# A minibinder for a DUF4143 domain-containing protein from Bacillota

Target sequence: MIQALSEDPVIESLNIRERTVLKRWILSEIQGRMLEDIVLLETMMRWPGPGKEVFVLQFALGEFDMVIFDPEKLECEVFEIKHSQVRTREQARHLLDPENRRKTEFRYGPITRKTVLYRGETCEEDGIRYQNVEEYLMQAG

Starting binder: SPSSDRRALIILWNMFSDVSEELVNDPDDESSRRKEEELDQLARRASRVIRRLKRQVRERRRQ

Co-folded model of the target and the binder:
Amino acid sequence: MIQALSEDPVIESLNIRERTVLKRWILSEIQGRMLEDIVLLETMMRWPGPGKEVFVLQFALGEFDMVIFDPEKLECEVFEIKHSQVRTREQARHLLDPENRRKTEFRYGPITRKTVLYRGETCEEDGIRYQNVEEYLMQAG
Amino acid sequence: SPSSDRRALIILWNMFSDVSEELVNDPDDESSRRKEEELDQLARRASRVIRRLKRQVRERRRQ
Repeated sequence: MIQALSEDPVIESLNIRERTVLKRWILSEIQGRMLEDIVLLETMMRWPGPGKEVFVLQFALGEFDMVIFDPEKLECEVFEIKHSQVRTREQARHLLDPENRRKTEFRYGPITRKTVLYRGETCEEDGIRYQNVEEYLMQAG
Repeated sequence: SPSSDRRALIILWNMFSDVSEELVNDPDDESSRRKEEELDQLARRASRVIRRLKRQVRERRRQ
């Protein structure tokens, strides 16, 4: 796949700097998707069967990368998953959107925690938990 | 086993990230093709593990 992209005629027409930028973007997308899959699978394995529900919640514009819904307590936790070591306000954009909150809480009850899983140090800022994703994954099991 | 697959996936993700960084930092030498081949192999291995885990999750939720 990655090697085949280097042989694509459009890619071959690019200069070396342009190819480097494109490869970085493609690799970043693959890394991000792998991380999302890993986190979702680990979380689903943590709550097998009829316990908590784990899913991606899509809106008209954007999504929560993961929602954990507790049908017994009628409450939920919402997550963004980022392949980044650096914390930015952009990462929490969808978690802080009032319309996303309203739609989510209507269906799944109160949001009890908002988390950005990323590759940096664990901390909390502006009501958002920024949690190191490798630490999150190591606690699964 | 599910436990070993989960650990293998984390390891594969870390290896993929390391090789990707090496490729970006040295984009114009002949070893770049070898690194791209390695990344393809790591991605394929990870995809197989992911599909196997997804099937296991579906089977458990149907029970």

All structures are computed, and every statement about binding is a prediction drawn from a modeled interface rather than a measurement.

## Facing the target's Ile38, Leu27 and Glu42

Modeling suggests that with L9K the binder loses much of its affinity. Leu9, on the binder's first helix, packs against the target's Ile38, and with lysine there no reliable binding arrangement emerges. A charged group is probably a poor partner for this nonpolar side chain. The starting design remains the template, the best design so far, from which each variant is made.

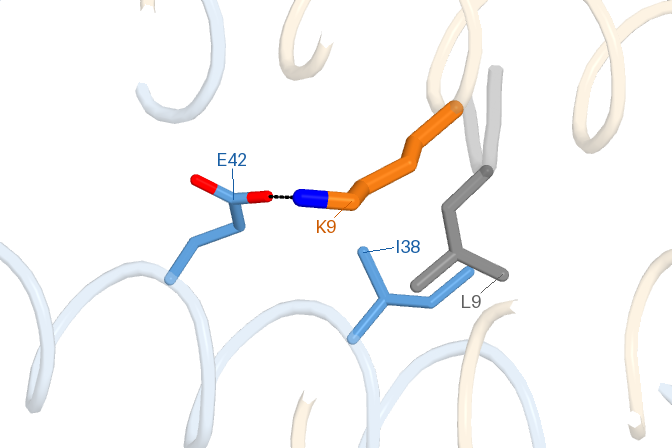
L9K beside the target's Ile38 and Glu42, with the old side chain in gray, the new one in orange and target residues in blue. Throughout, dashed lines are the polar contacts of just the one model drawn; the description keeps to bonds found in a majority of the models.

The reading on L39F is a probable large loss of affinity. Leu39, on the binder's second helix, rests against the target's Ile2 and Leu27, whereas the variant cannot be placed with confidence. Phenylalanine is also hydrophobic, so the likely difficulty is fitting its larger, rigid ring. Leucine stays.

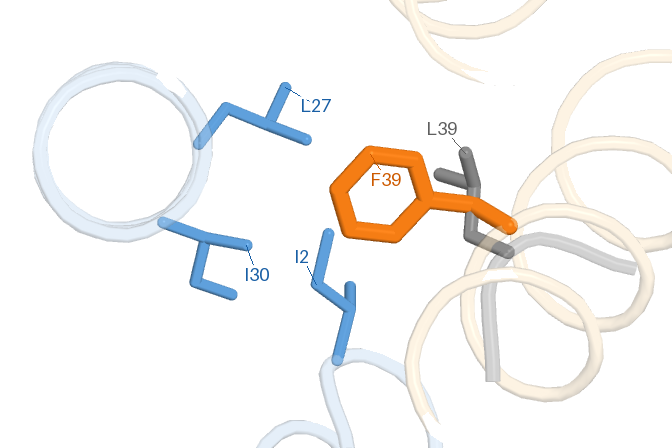
L39F with the target's Ile2, Leu27 and Ile30.

Once R6E is made, the predicted interaction is undermined. Arg6 in helix 1 packs against the target's Glu42 and forms a salt bridge with it; the variant has no dependable modeled position. Reversing the charge plausibly turns attraction into repulsion, and arginine is kept.

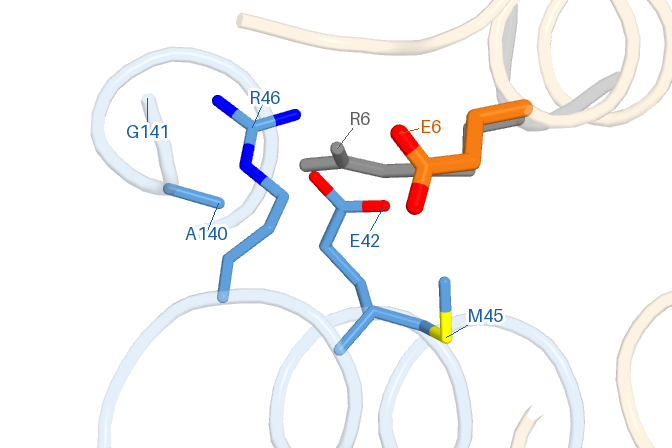
R6E near the target's Glu42, Met45 and Arg46.

## The helix ends and the rim

The complex bearing R60H is likely no tighter or looser than the template's. Arg60, near the end of helix 2, lies against the target's Pro48. Histidine keeps that contact, packs on the target's Met45 and hydrogen bonds to its backbone. These additions bring no evident benefit, and the mutation is set aside.

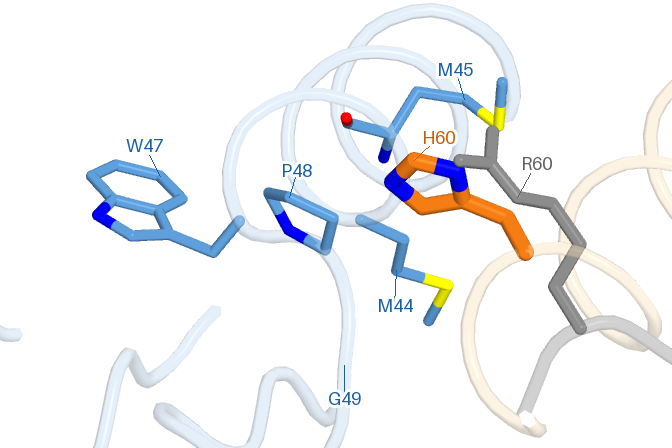
R60H among the target's Met44, Met45 and Pro48.

The binder is next altered by I10L, and its modeled grip stays as it was. Ile10 in helix 1 packs on the target's Leu137, while leucine only grazes that residue and Ile38. Elsewhere, the binder's Arg60 gains contact with the target's Met45. Close packing at position 10 seems dispensable, and the template is unchanged.

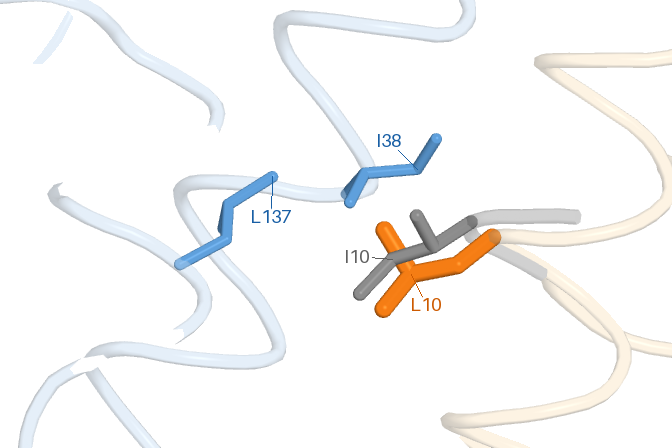
I10L between the target's Ile38 and Leu137.

In this model, P2F leaves the binder no better or worse at binding. At the start of helix 1, proline and phenylalanine both lie against the target's Met45. The binder's Arg60 also gains contact with Met45, and its Arg61 hydrogen bonds to the target's Met44 backbone. Neither these contacts nor the larger ring yields an advantage, so Pro2 remains.

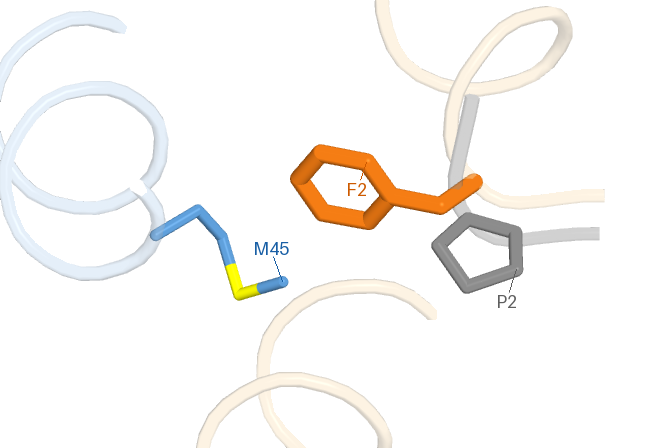
P2F next to the target's Met45.

With R44L, modeling suggests that the binder retains its affinity. Arg44 in helix 2 only brushes the target's Met1, and leucine makes no lasting contact, so there seems little to lose. The mutation is not carried forward.

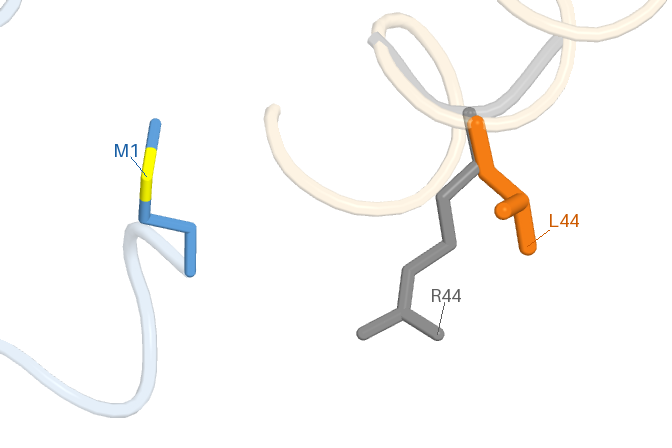
R44L near the target's Met1.

R44N probably makes no real difference to predicted affinity either. Asparagine likewise gives up the faint contact with the target's Met1. Charged, nonpolar and neutral polar residues all perform alike, as expected for a position outside the working interface. Arg44 stays.

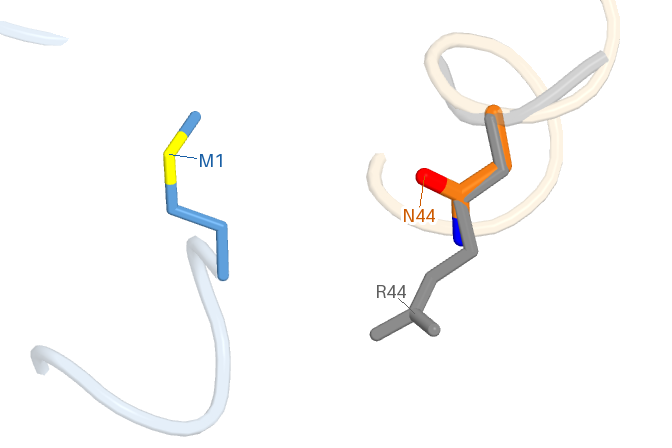
R44N near the target's Met1.

Once E37D is made, the computed interaction is preserved. Glu37 in helix 2 skims the target's Gln3; aspartate, one carbon shorter, has no persistent partner. The lost contact apparently contributes little, and the template keeps glutamate.

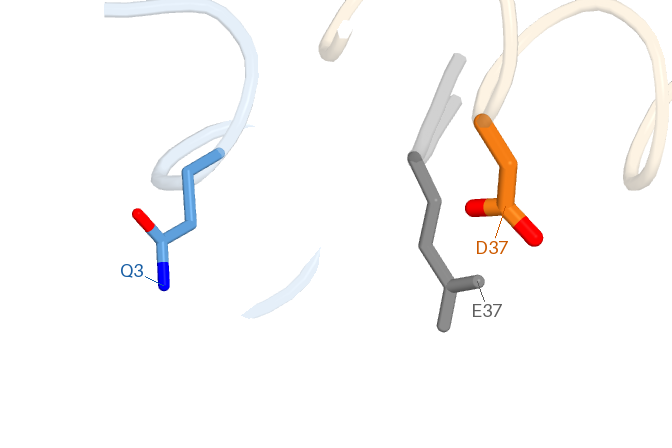
E37D beside the target's Gln3.

## The surface from the target's Ile2 to Met34

The complex bearing L23Y is likely tighter than the template's. Leu23 in helix 1 makes only glancing contact with the target's Leu27. Tyrosine packs against the target's Ile2, Leu5, Lys23 and Leu27, and forms a backbone hydrogen bond with that lysine. Its broad ring seems to cover a largely nonpolar surface that leucine leaves unused.

Other contacts shift too. The binder's Trp13 trades the target's Arg119 for Gln31, and its Val24 gains the target's Lys23. The binder's Glu36 loses a salt bridge to that lysine, and its Asp40 loses a hydrogen bond to the target's Met1 backbone. The gains apparently outweigh these losses, and L23Y enters the template.

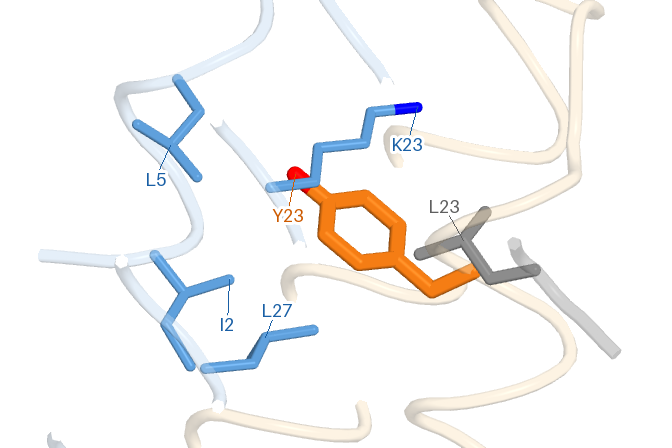
L23Y with the target's Ile2, Leu5, Lys23 and Leu27.

Altering the binder by A43H tightens its predicted grip. Ala43 in helix 2 has no sustained contact, whereas histidine reaches the target's Ile30 and Met34. Although polar, its ring offers a flat face for packing and plausibly fills space that a methyl group cannot. The template now carries L23Y+A43H.

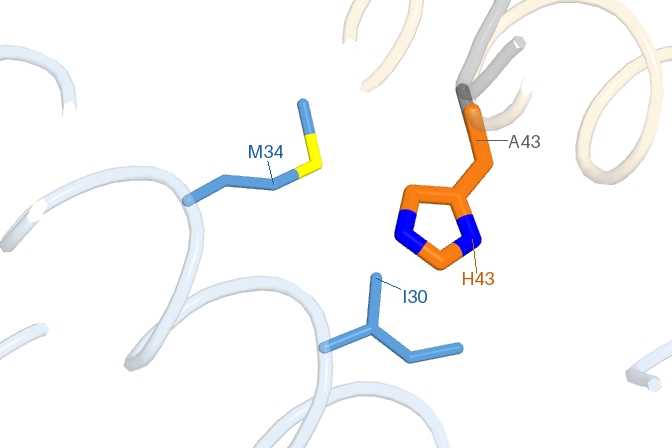
A43H against the target's Ile30 and Met34.

## Outer positions and the contact with the target's Ile38

In this model, R60M appears to leave binding unchanged. Methionine only grazes the target's Pro48, against which the binder's arginine packs. Taken with the histidine variant, this suggests that neither adding nor shedding contacts at this tip matters much. Arg60 is retained.

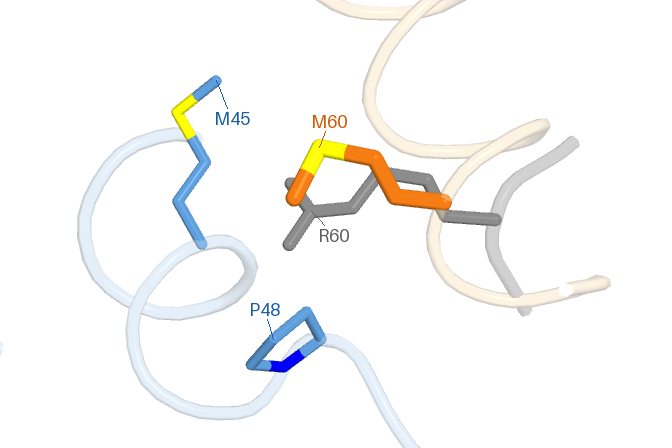
R60M near the target's Met45 and Pro48.

Modeling suggests that affinity holds steady with R45Q. Neither arginine nor glutamine at this helix 2 position engages the target consistently, which probably explains why the charge is expendable. The template stays the same.

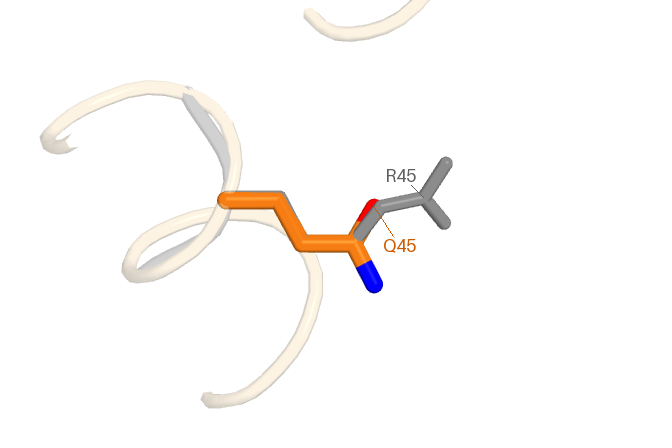
R45Q, with no target residue close enough to be drawn.

The reading on L9R is a probable steep fall in affinity. The binder's Leu9 packs on the target's Ile38, and arginine, like lysine, leaves no trustworthy model of the complex. Both results suggest that a long, positively charged side chain cannot replace this hydrophobic contact, even with the target's acidic Glu42 nearby. Leu9 is kept.

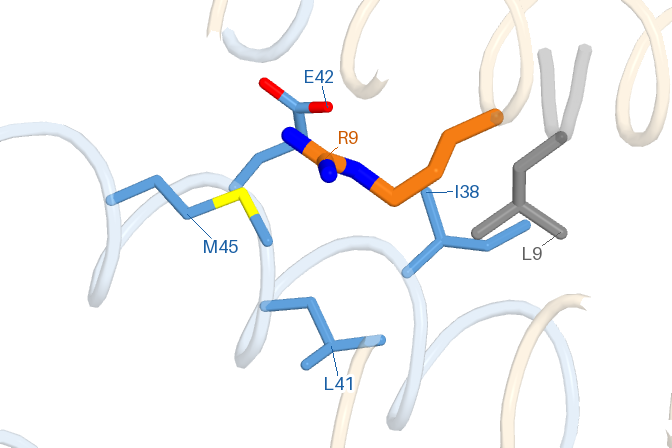
L9R laid onto the earlier design's pose, with the target's Ile38, Leu41, Glu42 and Met45.

## Along the binder's first helix

Once V24L is made, the predicted interaction is much the same. The binder's Val24 packs on the target's Lys23 and Arg24 and has a backbone hydrogen bond with Thr20. Leucine keeps the packing and reaches the target's Leu27, but loses the hydrogen bond. The changes may offset each other, and valine remains.

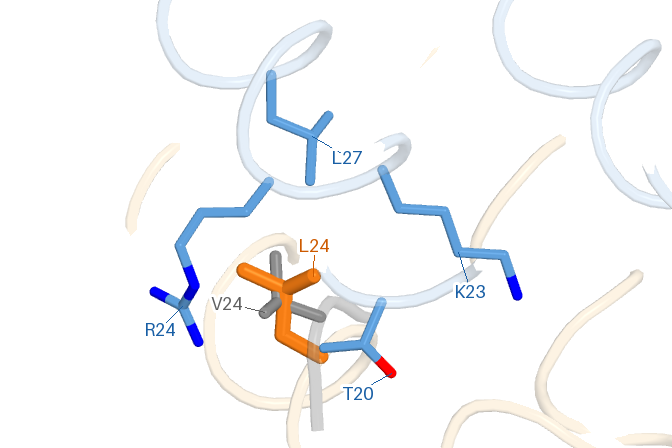
V24L with the target's Thr20, Lys23, Arg24 and Leu27.

The complex bearing S17N is likely more tightly bound than the template's. The binder's Ser17 scarcely reaches the target's Gln31, while asparagine hydrogen bonds to both Gln31 and His83. Its longer side chain ends in an amide that can donate and accept hydrogen bonds, which seems to suit this polar pair. The binder's Trp13 and Ala46 also pick up packing with the target's Glu134 and Met34, respectively. S17N joins the template.

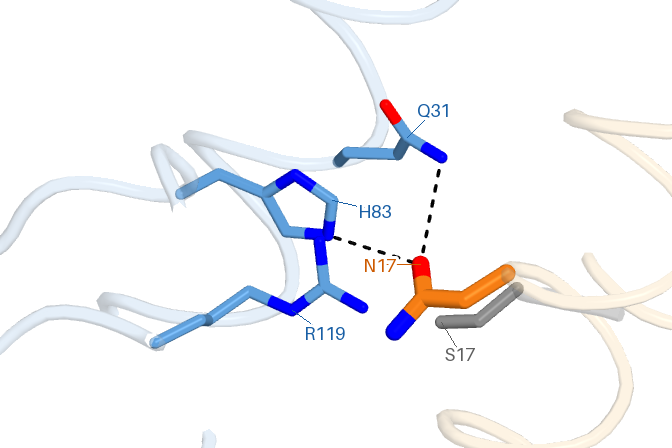
S17N with the target's Gln31, His83 and Arg119.

The binder is then altered by S3E, and its computed grip is unchanged. Neither serine nor glutamate at position 3 holds a contact with the target. The binder's Glu36 gains a hydrogen bond to the target's Ser6 backbone, a distant change without apparent benefit. The mutation is not adopted.

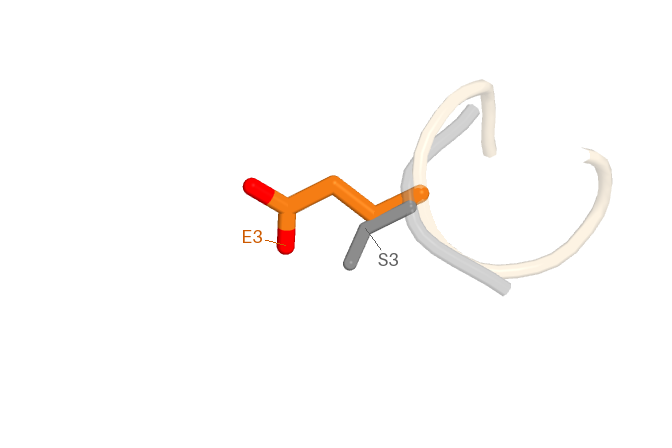
S3E, with no target residue near enough to be shown.

## The interface as a whole

The best design is S17N+L23Y+A43H. It is predicted to bind far better than the starting design, and its interface is modeled with confidence.

Final sequence: SPSSDRRALIILWNMFNDVSEEYVNDPDDESSRRKEEELDQLHRRASRVIRRLKRQVRERRRQ

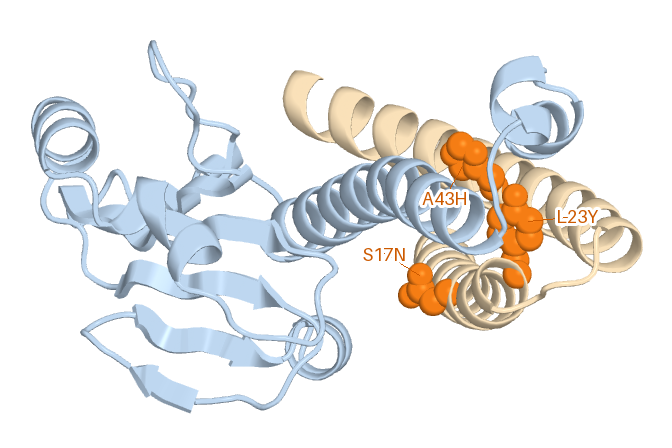
The final complex, with the target in pale blue, the binder in pale orange and the side chains that differ from the start as orange spheres.

The predictions favor a binder that covers the target's nonpolar helical surfaces. The binder's Leu9 meets Ile38, its Trp13 meets Met34, Leu35 and Ile38, and its Phe16 meets Ile2, Leu27, Ile30, Gln31 and Met34. Farther along, the binder's Ile50, Leu53 and Val57 together cover the target's Leu41, Met44 and Met45. Of these positions only 9 is varied, so the others' importance is inferred from contacts.

Each predicted gain comes from enlarging a residue that makes little or no contact. Binder position 23 favors tyrosine against the target's Lys23 and Leu27, position 43 favors histidine against Ile30 and Met34, and position 17 favors an amide bridging Gln31 and His83. Position 6 is best left as arginine, paired with the target's Glu42.

The models argue against positive charge at binder position 9, negative charge at 6 and phenylalanine in place of Leu39. Positions 2, 3, 10, 24, 37, 44, 45 and 60 tolerate the substitutions tried, without a predicted gain.